Substitutions in a minibinder against a Pediococcus acidilactici protein

The target is a type II secretion system F family protein from Pediococcus acidilactici, possibly just one domain of it.

Target sequence: MAKLPTKYIRTTSTGKIPLADQAFIFSTMVDLLKMGISLRKSVDFIRIMRPSIAKPMQNVIEQLQRGQSFSAAFQPYVSTNIYYQLAIADQHGGLVRTLNTIAQIFTSQEQQRKNYGQ

Starting binder: SVAEKLQEALERYAEYARRLEAEGEVPPEVAEFVILGARLNAYRLNKQSEEAAERALDLIESVNEKGPDIDELLDFVDELEEEVEAGEAAQ

Predicted starting complex, target first:
């Protein structure tokens, strides 16, 4: 049976998800959801694609399978402000729009940080 | 059209991944990963430009010529991801 390459091997990671990883998660989810991929499958793909956050992503998948909302599943890993935005989307719809807004904010912040680091 | 050819090539790629899964050579998780990874990165390249979509098509046609080989399918996902990142960095 073929193995995944080292970069795809799941690793353990705990604690709050770094902002760069959150930017990756939310921008990738926007694309996957627009492609018609379910929430759970989208998170599962991200788990495999970025091993450094595999443990939090697996926990999110388990919470979603238990019937928890998307915001509740992500609550331990994001800021309170991000959590509230996700919670509003869970209750009122517009999750893809909300994720896109969050992803654009993080992308803008990441670009500014790279500029300062020069 | 490039979009139609790309969709057809992605379907063949997916068929190869499913064949490897059915033969017991890869777990379902790996088959799903390469199928979705190729779809995602092709989707992203198609959004960047027609030239990027054409590069994606050339790459997937090349890997499809090699047949159902999991290492080649995984390498292809990596190659597309690098192309997506290069296009984003070249803004």
């Amino acid at each position: 049976m073929a193995k995944l390459p080292t970069k795809y091997i799941r690793t353990t990671s705990t604690g709050k998800i770094p902002l760069a990883d959150q930017a990756f998660i939310f921008s990738t989810m926007v694309d996957l959801l627009k492609m018609g991929i379910s929430l759970r499958k989208s998170v599962d793909f991200i788990r495999i694609m970025r091993p450094s956050i595999a443990k939090p992503m697996q926990n999110v998948i388990e919470q979603l399978q238990r019937g928890q909302s998307f915001s509740a599943a992500f609550q331990p890993y994001v800021s309170t402000n991000i959590y509230y935005q996700l919670a509003i989307a869970d209750q009122h719809g517009g999750l893809v729009r909300t994720l896109n807004t969050i992803a654009q904010i993080f992308t803008s912040q990441e670009q500014q940080r790279k500029n300062y680091g020069q | 059209s490039v979009a139609e050819k790309l969709q057809e090539a992605l379907e063949r790629y997916a068929e190869y991944a499913r064949r490897l899964e059915a033969e017991g050579e890869v777990p379902p998780e790996v088959a799903e990963f390469v199928i979705l990874g190729a779809r995602l990165n092709a989707y992203r390249l198609n959004k960047q430009s027609e030239e990027a979509a054409e590069r994606a098509l050339d790459l997937i046609e090349s890997v499809n010529e090699k047949g159902p080989d999991i290492d080649e399918l995984l390498d292809f996902v990596d190659e597309l991801e690098e192309e997506v990142e290069a296009g984003e960095a070249a803004q």

Every structure and outcome here comes from computation, not from an assay.

1. We begin with Val26→Lys in the binder, which is computed to be strongly unfavorable. The loop residue Val26 only grazes target Met1 and Ala2, yet the mutant has no reliable binding pose. So light a contact hardly explains this; perhaps valine helps shape the loop.

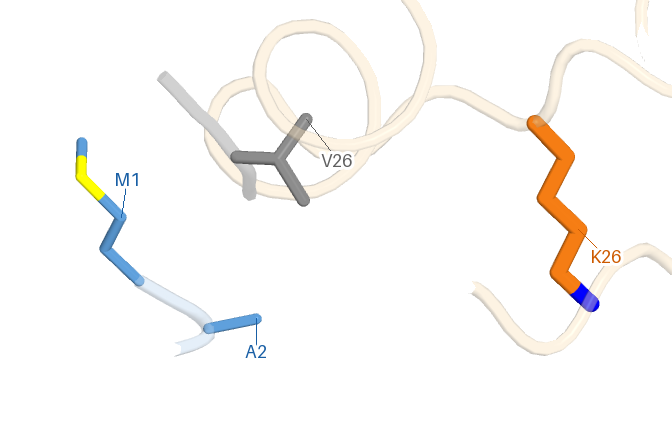
Val26→Lys near target Met1 and Ala2, overlaid on the earlier pose, with the old side chain gray, the new one orange and target residues blue. These views use one predicted model apiece and draw its polar contacts as dashes; the text follows the consensus of the predictions, so the two can differ.

2. Glu25→Met + Tyr43→His is heavily disfavored by the calculation. In the binder's helix 2, His43 still rests against target Asp31 and Met35, as tyrosine does. Met25, however, loses the loop's backbone hydrogen bond to target Ala2. That loss is a plausible cause, though either substitution could contribute.

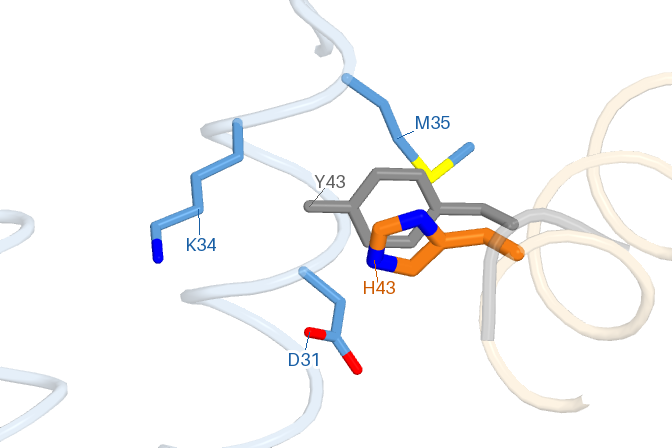
Tyr43→His with target Asp31, Lys34 and Met35.

3. Leu40→Phe + Lys47→Met is predicted to diminish binding sharply. In the current lead, these helix 2 residues do different jobs: Leu40 fits against target Asp31, Leu32 and Phe45, while Lys47 forms a salt bridge with that aspartate. The mutant cannot be placed with confidence. Phenylalanine may crowd the site, and methionine has no charge to offer.

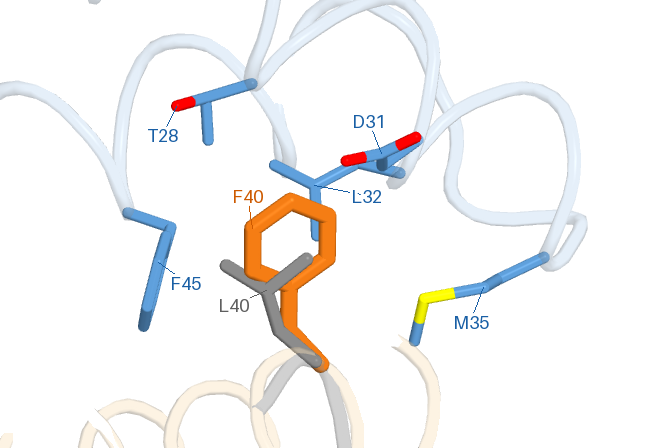
Leu40→Phe overlaid on the earlier pose, with target Thr28, Asp31, Leu32, Met35 and Phe45.

4. Val26→Ser + Glu29→Tyr is computed to be very unfavorable, with no dependable pose. Glu29, in helix 2, has no stable target contact to lose. Having seen Val26 replaced alone, we might suspect the loop, but the two effects cannot be separated.

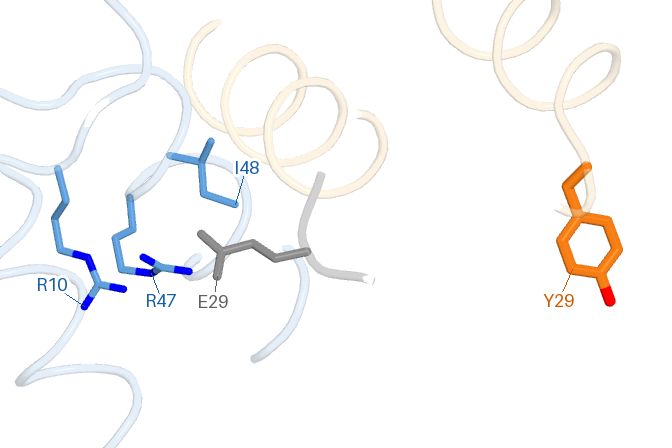
Glu29→Tyr overlaid on the earlier pose, with target Arg10, Arg47 and Ile48.

5. The calculation strongly disfavors Glu25→Leu + Pro27→Leu. The original loop holds the target's N-terminus, with Glu25 bonded to target Ala2 and Pro27 lying against target Met1. The mutant's placement is uncertain. Leucine lacks proline's backbone constraint, so the loop may lose the shape that supports both contacts.

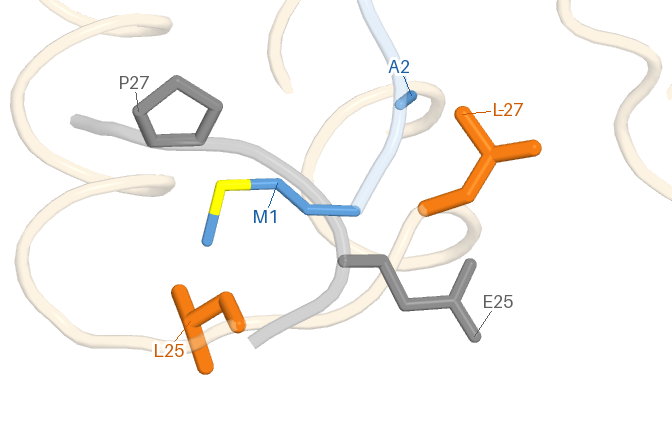
Glu25→Leu + Pro27→Leu overlaid on the earlier pose, with target Met1 and Ala2.

6. Leu40→Val is predicted to diminish binding greatly, and no trustworthy pose emerges. Valine is still hydrophobic, but it is shorter and less suited to a helix, and may not reach target Leu32 and Phase45's surface as leucine does. With the phenylalanine mutant, this suggests a site that is particular about shape.

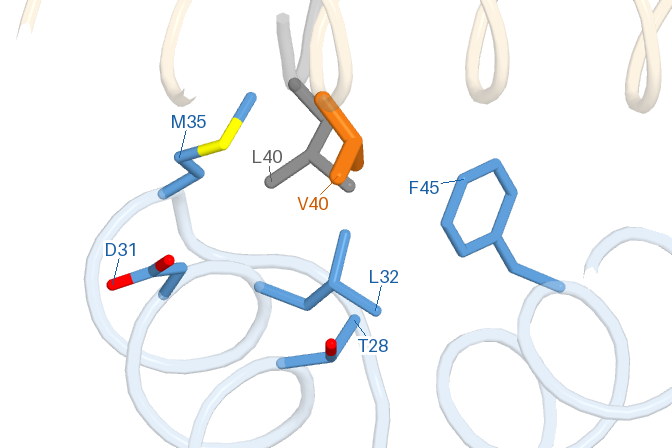
Leu40→Val with target Thr28, Asp31, Leu32, Met35 and Phe45.

7. Gly24→Leu + Glu29→His is computed to be highly unfavorable. Gly24 brushes target Met1, whereas neither new residue keeps hold of the target, and the binder shifts position. Glycine permits backbone angles that leucine resists, so a distorted loop is one possible explanation.

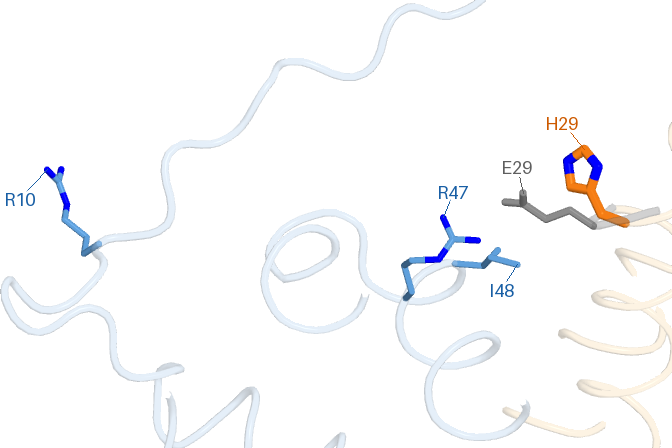
Glu29→His with target Arg10, Arg47 and Ile48.

8. Glu29→Asp + Val77→Ile is computed to be roughly neutral. Position 29 stays acidic and makes no lasting target contact. In helix 4, Ile77 gives up valine's faint touch on target Tyr8, apparently at little cost. The starting design remains the current lead.

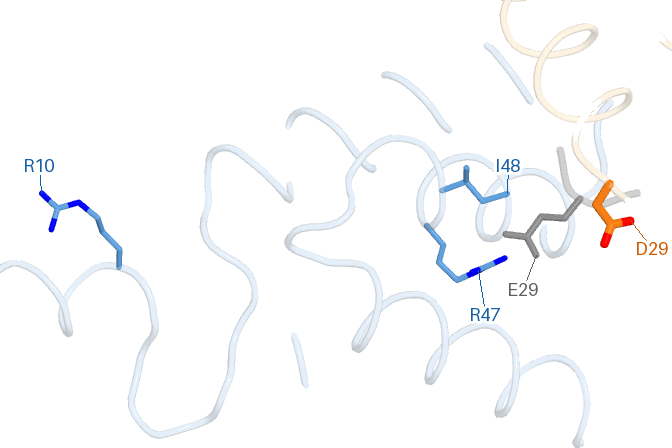
Glu29→Asp with target Arg10, Arg47 and Ile48.

9. Asp69→Ser is favored by the calculation. Neither side chain at this loop position engages the target steadily, so the contacts give no explanation. Removing a charge just before helix 4 might act through the binder's own structure. This mutant becomes the current lead.

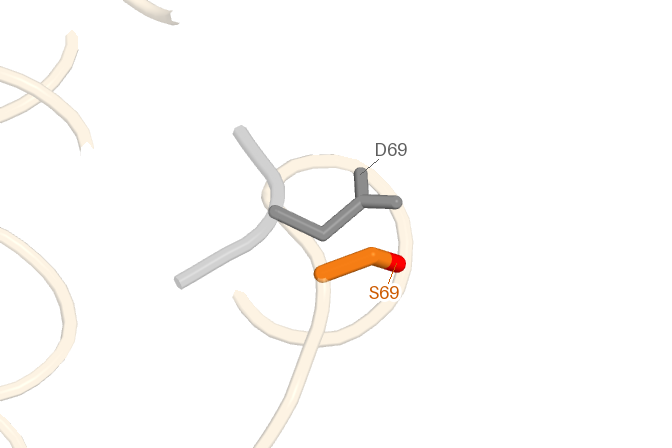
Asp69→Ser, with no target residue close enough to draw.

10. Asn41→His + Leu74→Phe is predicted to boost binding. In helix 2, His41 just reaches target Met49, where asparagine has no regular contact. In helix 4, Leu74 only skims target Leu4, while the broader Phe74 settles against target Leu4 and Pro5. Better coverage of this nonpolar stretch may help, although neither substitution is tried alone. We carry both forward.

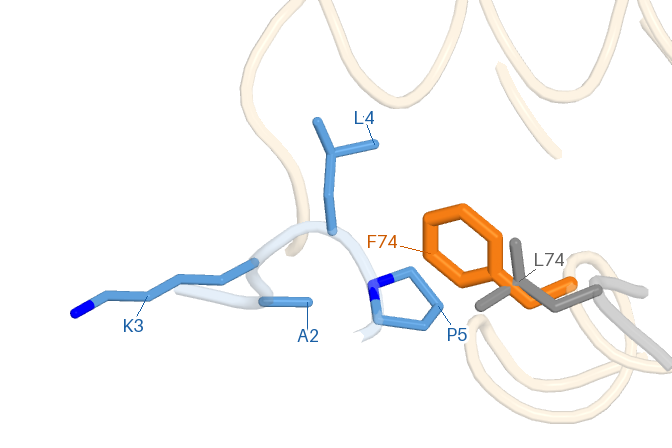
Leu74→Phe with target Ala2, Lys3, Leu4 and Pro5.

11. Glu25→Lys + Val26→Pro is strongly disfavored by the calculation. Both loop residues let go of the target's N-terminus, and the pose changes. Binder Tyr16 and Arg19 pick up contacts around target Ile48, but binder Phe33, Arg39 and Arg44 lose packing against target Met49, Met35 and Asp31, respectively. The new contacts do not seem to compensate.

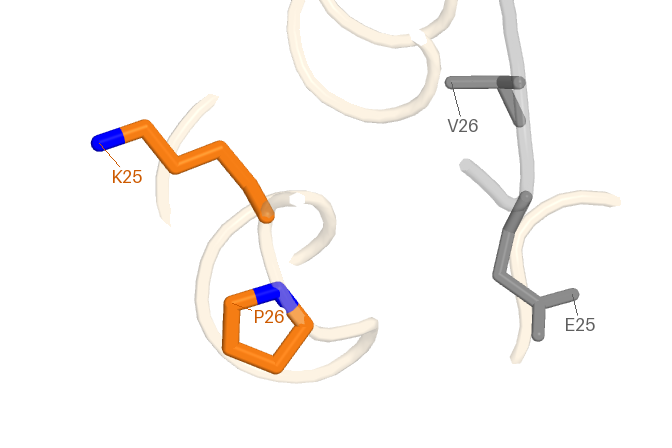
Glu25→Lys + Val26→Pro, with the old binder overlaid on the new pose and no target residue close enough to draw.

12. Gly37→Ala + Phe76→Leu is computed to be favorable. Gly37, in helix 2, scarcely meets target Phe45; alanine adds a methyl group that sits against the ring, and generally stabilizes helices too. Position 76, in helix 4, has no steady target contact with either residue. Binder Phe74 also gains target Tyr8, while the salt bridge from binder Glu32 to target Lys41 disappears. The credit cannot be divided, and both substitutions join the current lead.

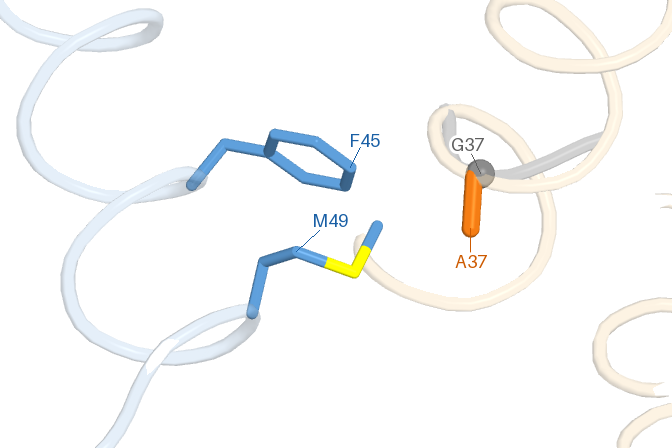
Gly37→Ala with target Phe45 and Met49.

13. Tyr43→Phe is predicted to leave binding about the same. The ring stays on target Asp31 and Met35 and adds target Lys34, so the hydroxyl appears dispensable. Elsewhere, binder Glu32 regains its salt bridge and binder Leu40 slips off target Leu32, with no net benefit. We keep tyrosine.

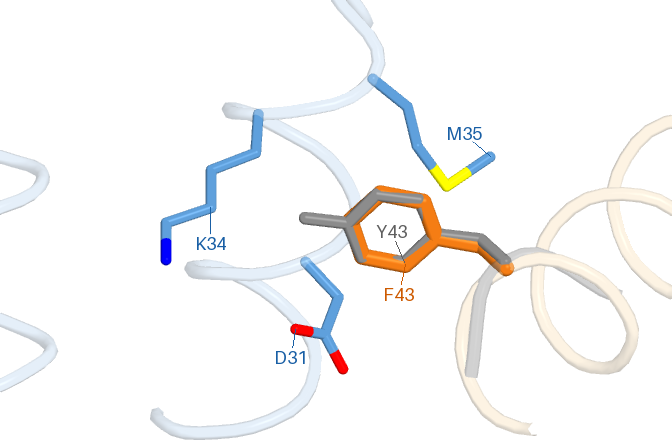
Tyr43→Phe with target Asp31, Lys34 and Met35.

14. Glu25→Asp is predicted to diminish binding severely. The charge is preserved, yet the hydrogen bond to target Ala2 vanishes, as does binder Leu40's contact with target Leu32. Because that bond runs between backbones, the side chain presumably acts indirectly, perhaps by setting the loop's conformation.

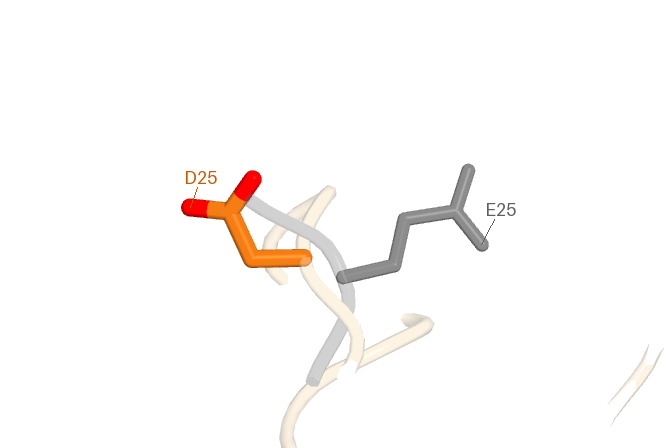
Glu25→Asp, with no target residue close enough to draw.

15. Lys47→Tyr is computed to be strongly unfavorable. The salt bridge to target Asp31 goes, and tyrosine finds no stable partner. The changes elsewhere also occur in the neutral Tyr43→Phe mutant, which points to the missing charge pair as the likely cause.

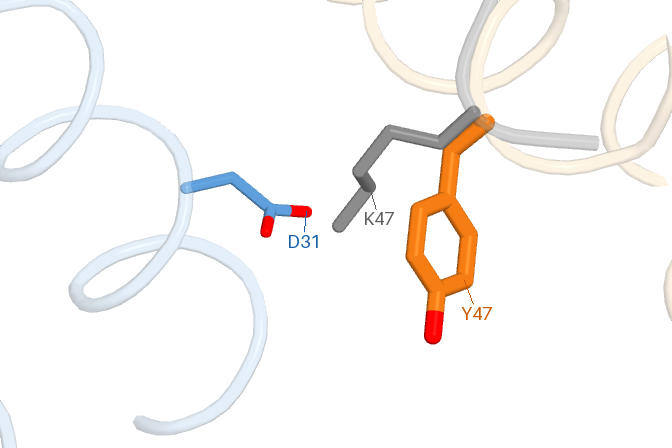
Lys47→Tyr with target Asp31.

16. The calculation heavily disfavors Phe33→Arg + Ala37→Pro. From helix 2, Phe33 spans target Tyr8, Phe45, Ile48 and Met49; arginine retains only the isoleucine. Pro37 still meets target Phe45, but the binder moves and loses its contacts with target Ala2. A charge on a hydrophobic patch and a proline within a helix could each be responsible.

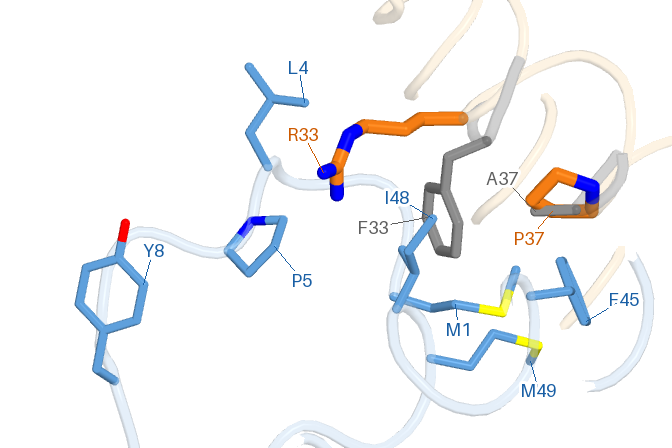
Phe33→Arg + Ala37→Pro with target residues including Tyr8, Phe45, Ile48 and Met49.

17. Arg39→His is computed to be essentially neutral. In helix 2, arginine lies along target Met35, which histidine only brushes, while binder Phe33 gains contact with target Leu4. Close packing at position 39 seems optional. The current lead keeps arginine.

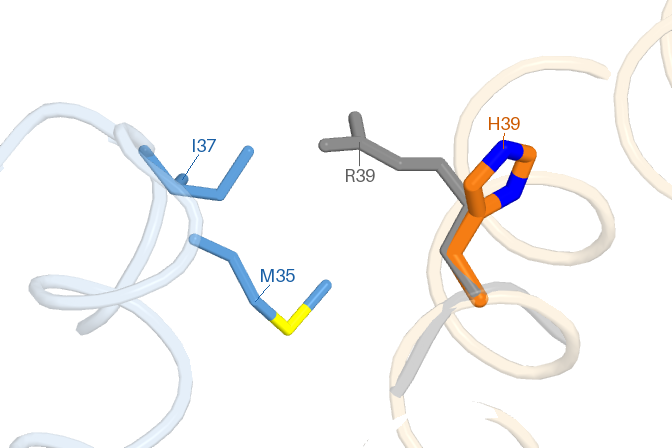
Arg39→His with target Met35 and Ile37.

18. Phe33→Gln + Tyr43→Phe is predicted to diminish binding drastically. Phe43 keeps target Asp31 and Met35, but Gln33 holds only target Ile48. The pose shifts, releasing contacts with target Ala2 and Leu4. Since Tyr43→Phe alone is neutral, the likely culprit is polar glutamine replacing the aromatic ring.

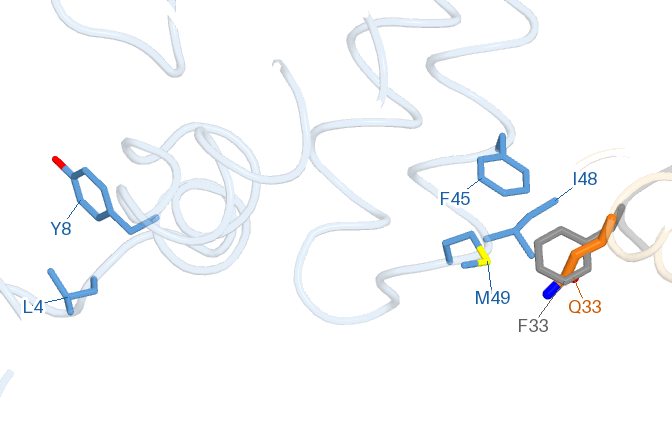
Phe33→Gln with target Leu4, Tyr8, Phe45, Ile48 and Met49.

19. Val30→Glu + Phe33→Tyr is disfavored by the calculation, plainly though less severely. In helix 2, Glu30 loses valine's contact with target Leu4. Tyr33 keeps target Phe45 and Ile48 but drops target Tyr8 and Met49. The loop's bond to target Ala2 also goes, and binder Leu40 trades target Leu32 and Phe45 for Met49. Both substitutions add polarity to a hydrophobic surface, so either may matter.

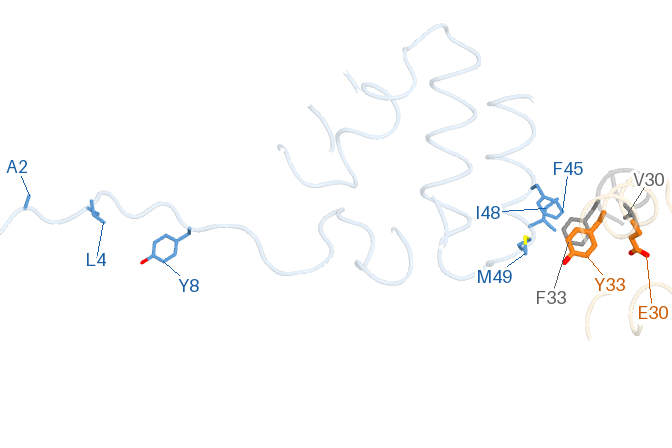
Val30→Glu + Phe33→Tyr with target Ala2, Leu4, Tyr8, Phe45, Ile48 and Met49.

The best design overall is mutant 12, which carries Gly37→Ala + Asn41→His + Asp69→Ser + Leu74→Phe + Phe76→Leu. It is computed to be far more favorable than the starting design, with a confidently predicted interface.

Final binder: SVAEKLQEALERYAEYARRLEAEGEVPPEVAEFVILAARLHAYRLNKQSEEAAERALDLIESVNEKGPSIDELFDLVDELEEEVEAGEAAQ

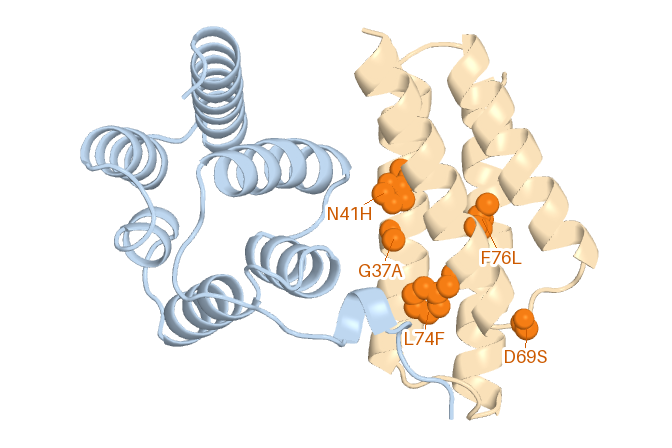
The final complex, with the target pale blue, the binder pale orange and side chains that differ from the start as orange spheres.

So what does this target want? The predictions favor a hydrophobic face on the binder's helix 2. Phenylalanine at 33 covers target Tyr8, Phe45, Ile48 and Met49, while leucine at 40 fits target Leu32 and Phe45. Binder Leu36, never varied, and the small Ala37 complete the packing around that target phenylalanine. A ring at 43, tyrosine or phenylalanine, lies over target Met35. Target Asp31 calls for positive charge, supplied by binder Lys47 and the untested Arg44.

At the target's N-terminus, the predictions favor the binder's original loop from Gly24 to Pro27, especially Glu25 and Val26. In the best design, nonpolar binder residues Val30, Ile70 and Phe74 cover this end of the target, and binder Asp78 and Glu81 pair with target Lys7. Serine at binder position 69 is also preferred, without any steady contact.

The calculations argue against altering that loop, even conservatively, putting polar groups at binder position 33, resizing Leu40 or removing the charge of Lys47. Replacing Arg39 with histidine, or making conservative changes at binder positions 29 and 77, is predicted to matter little.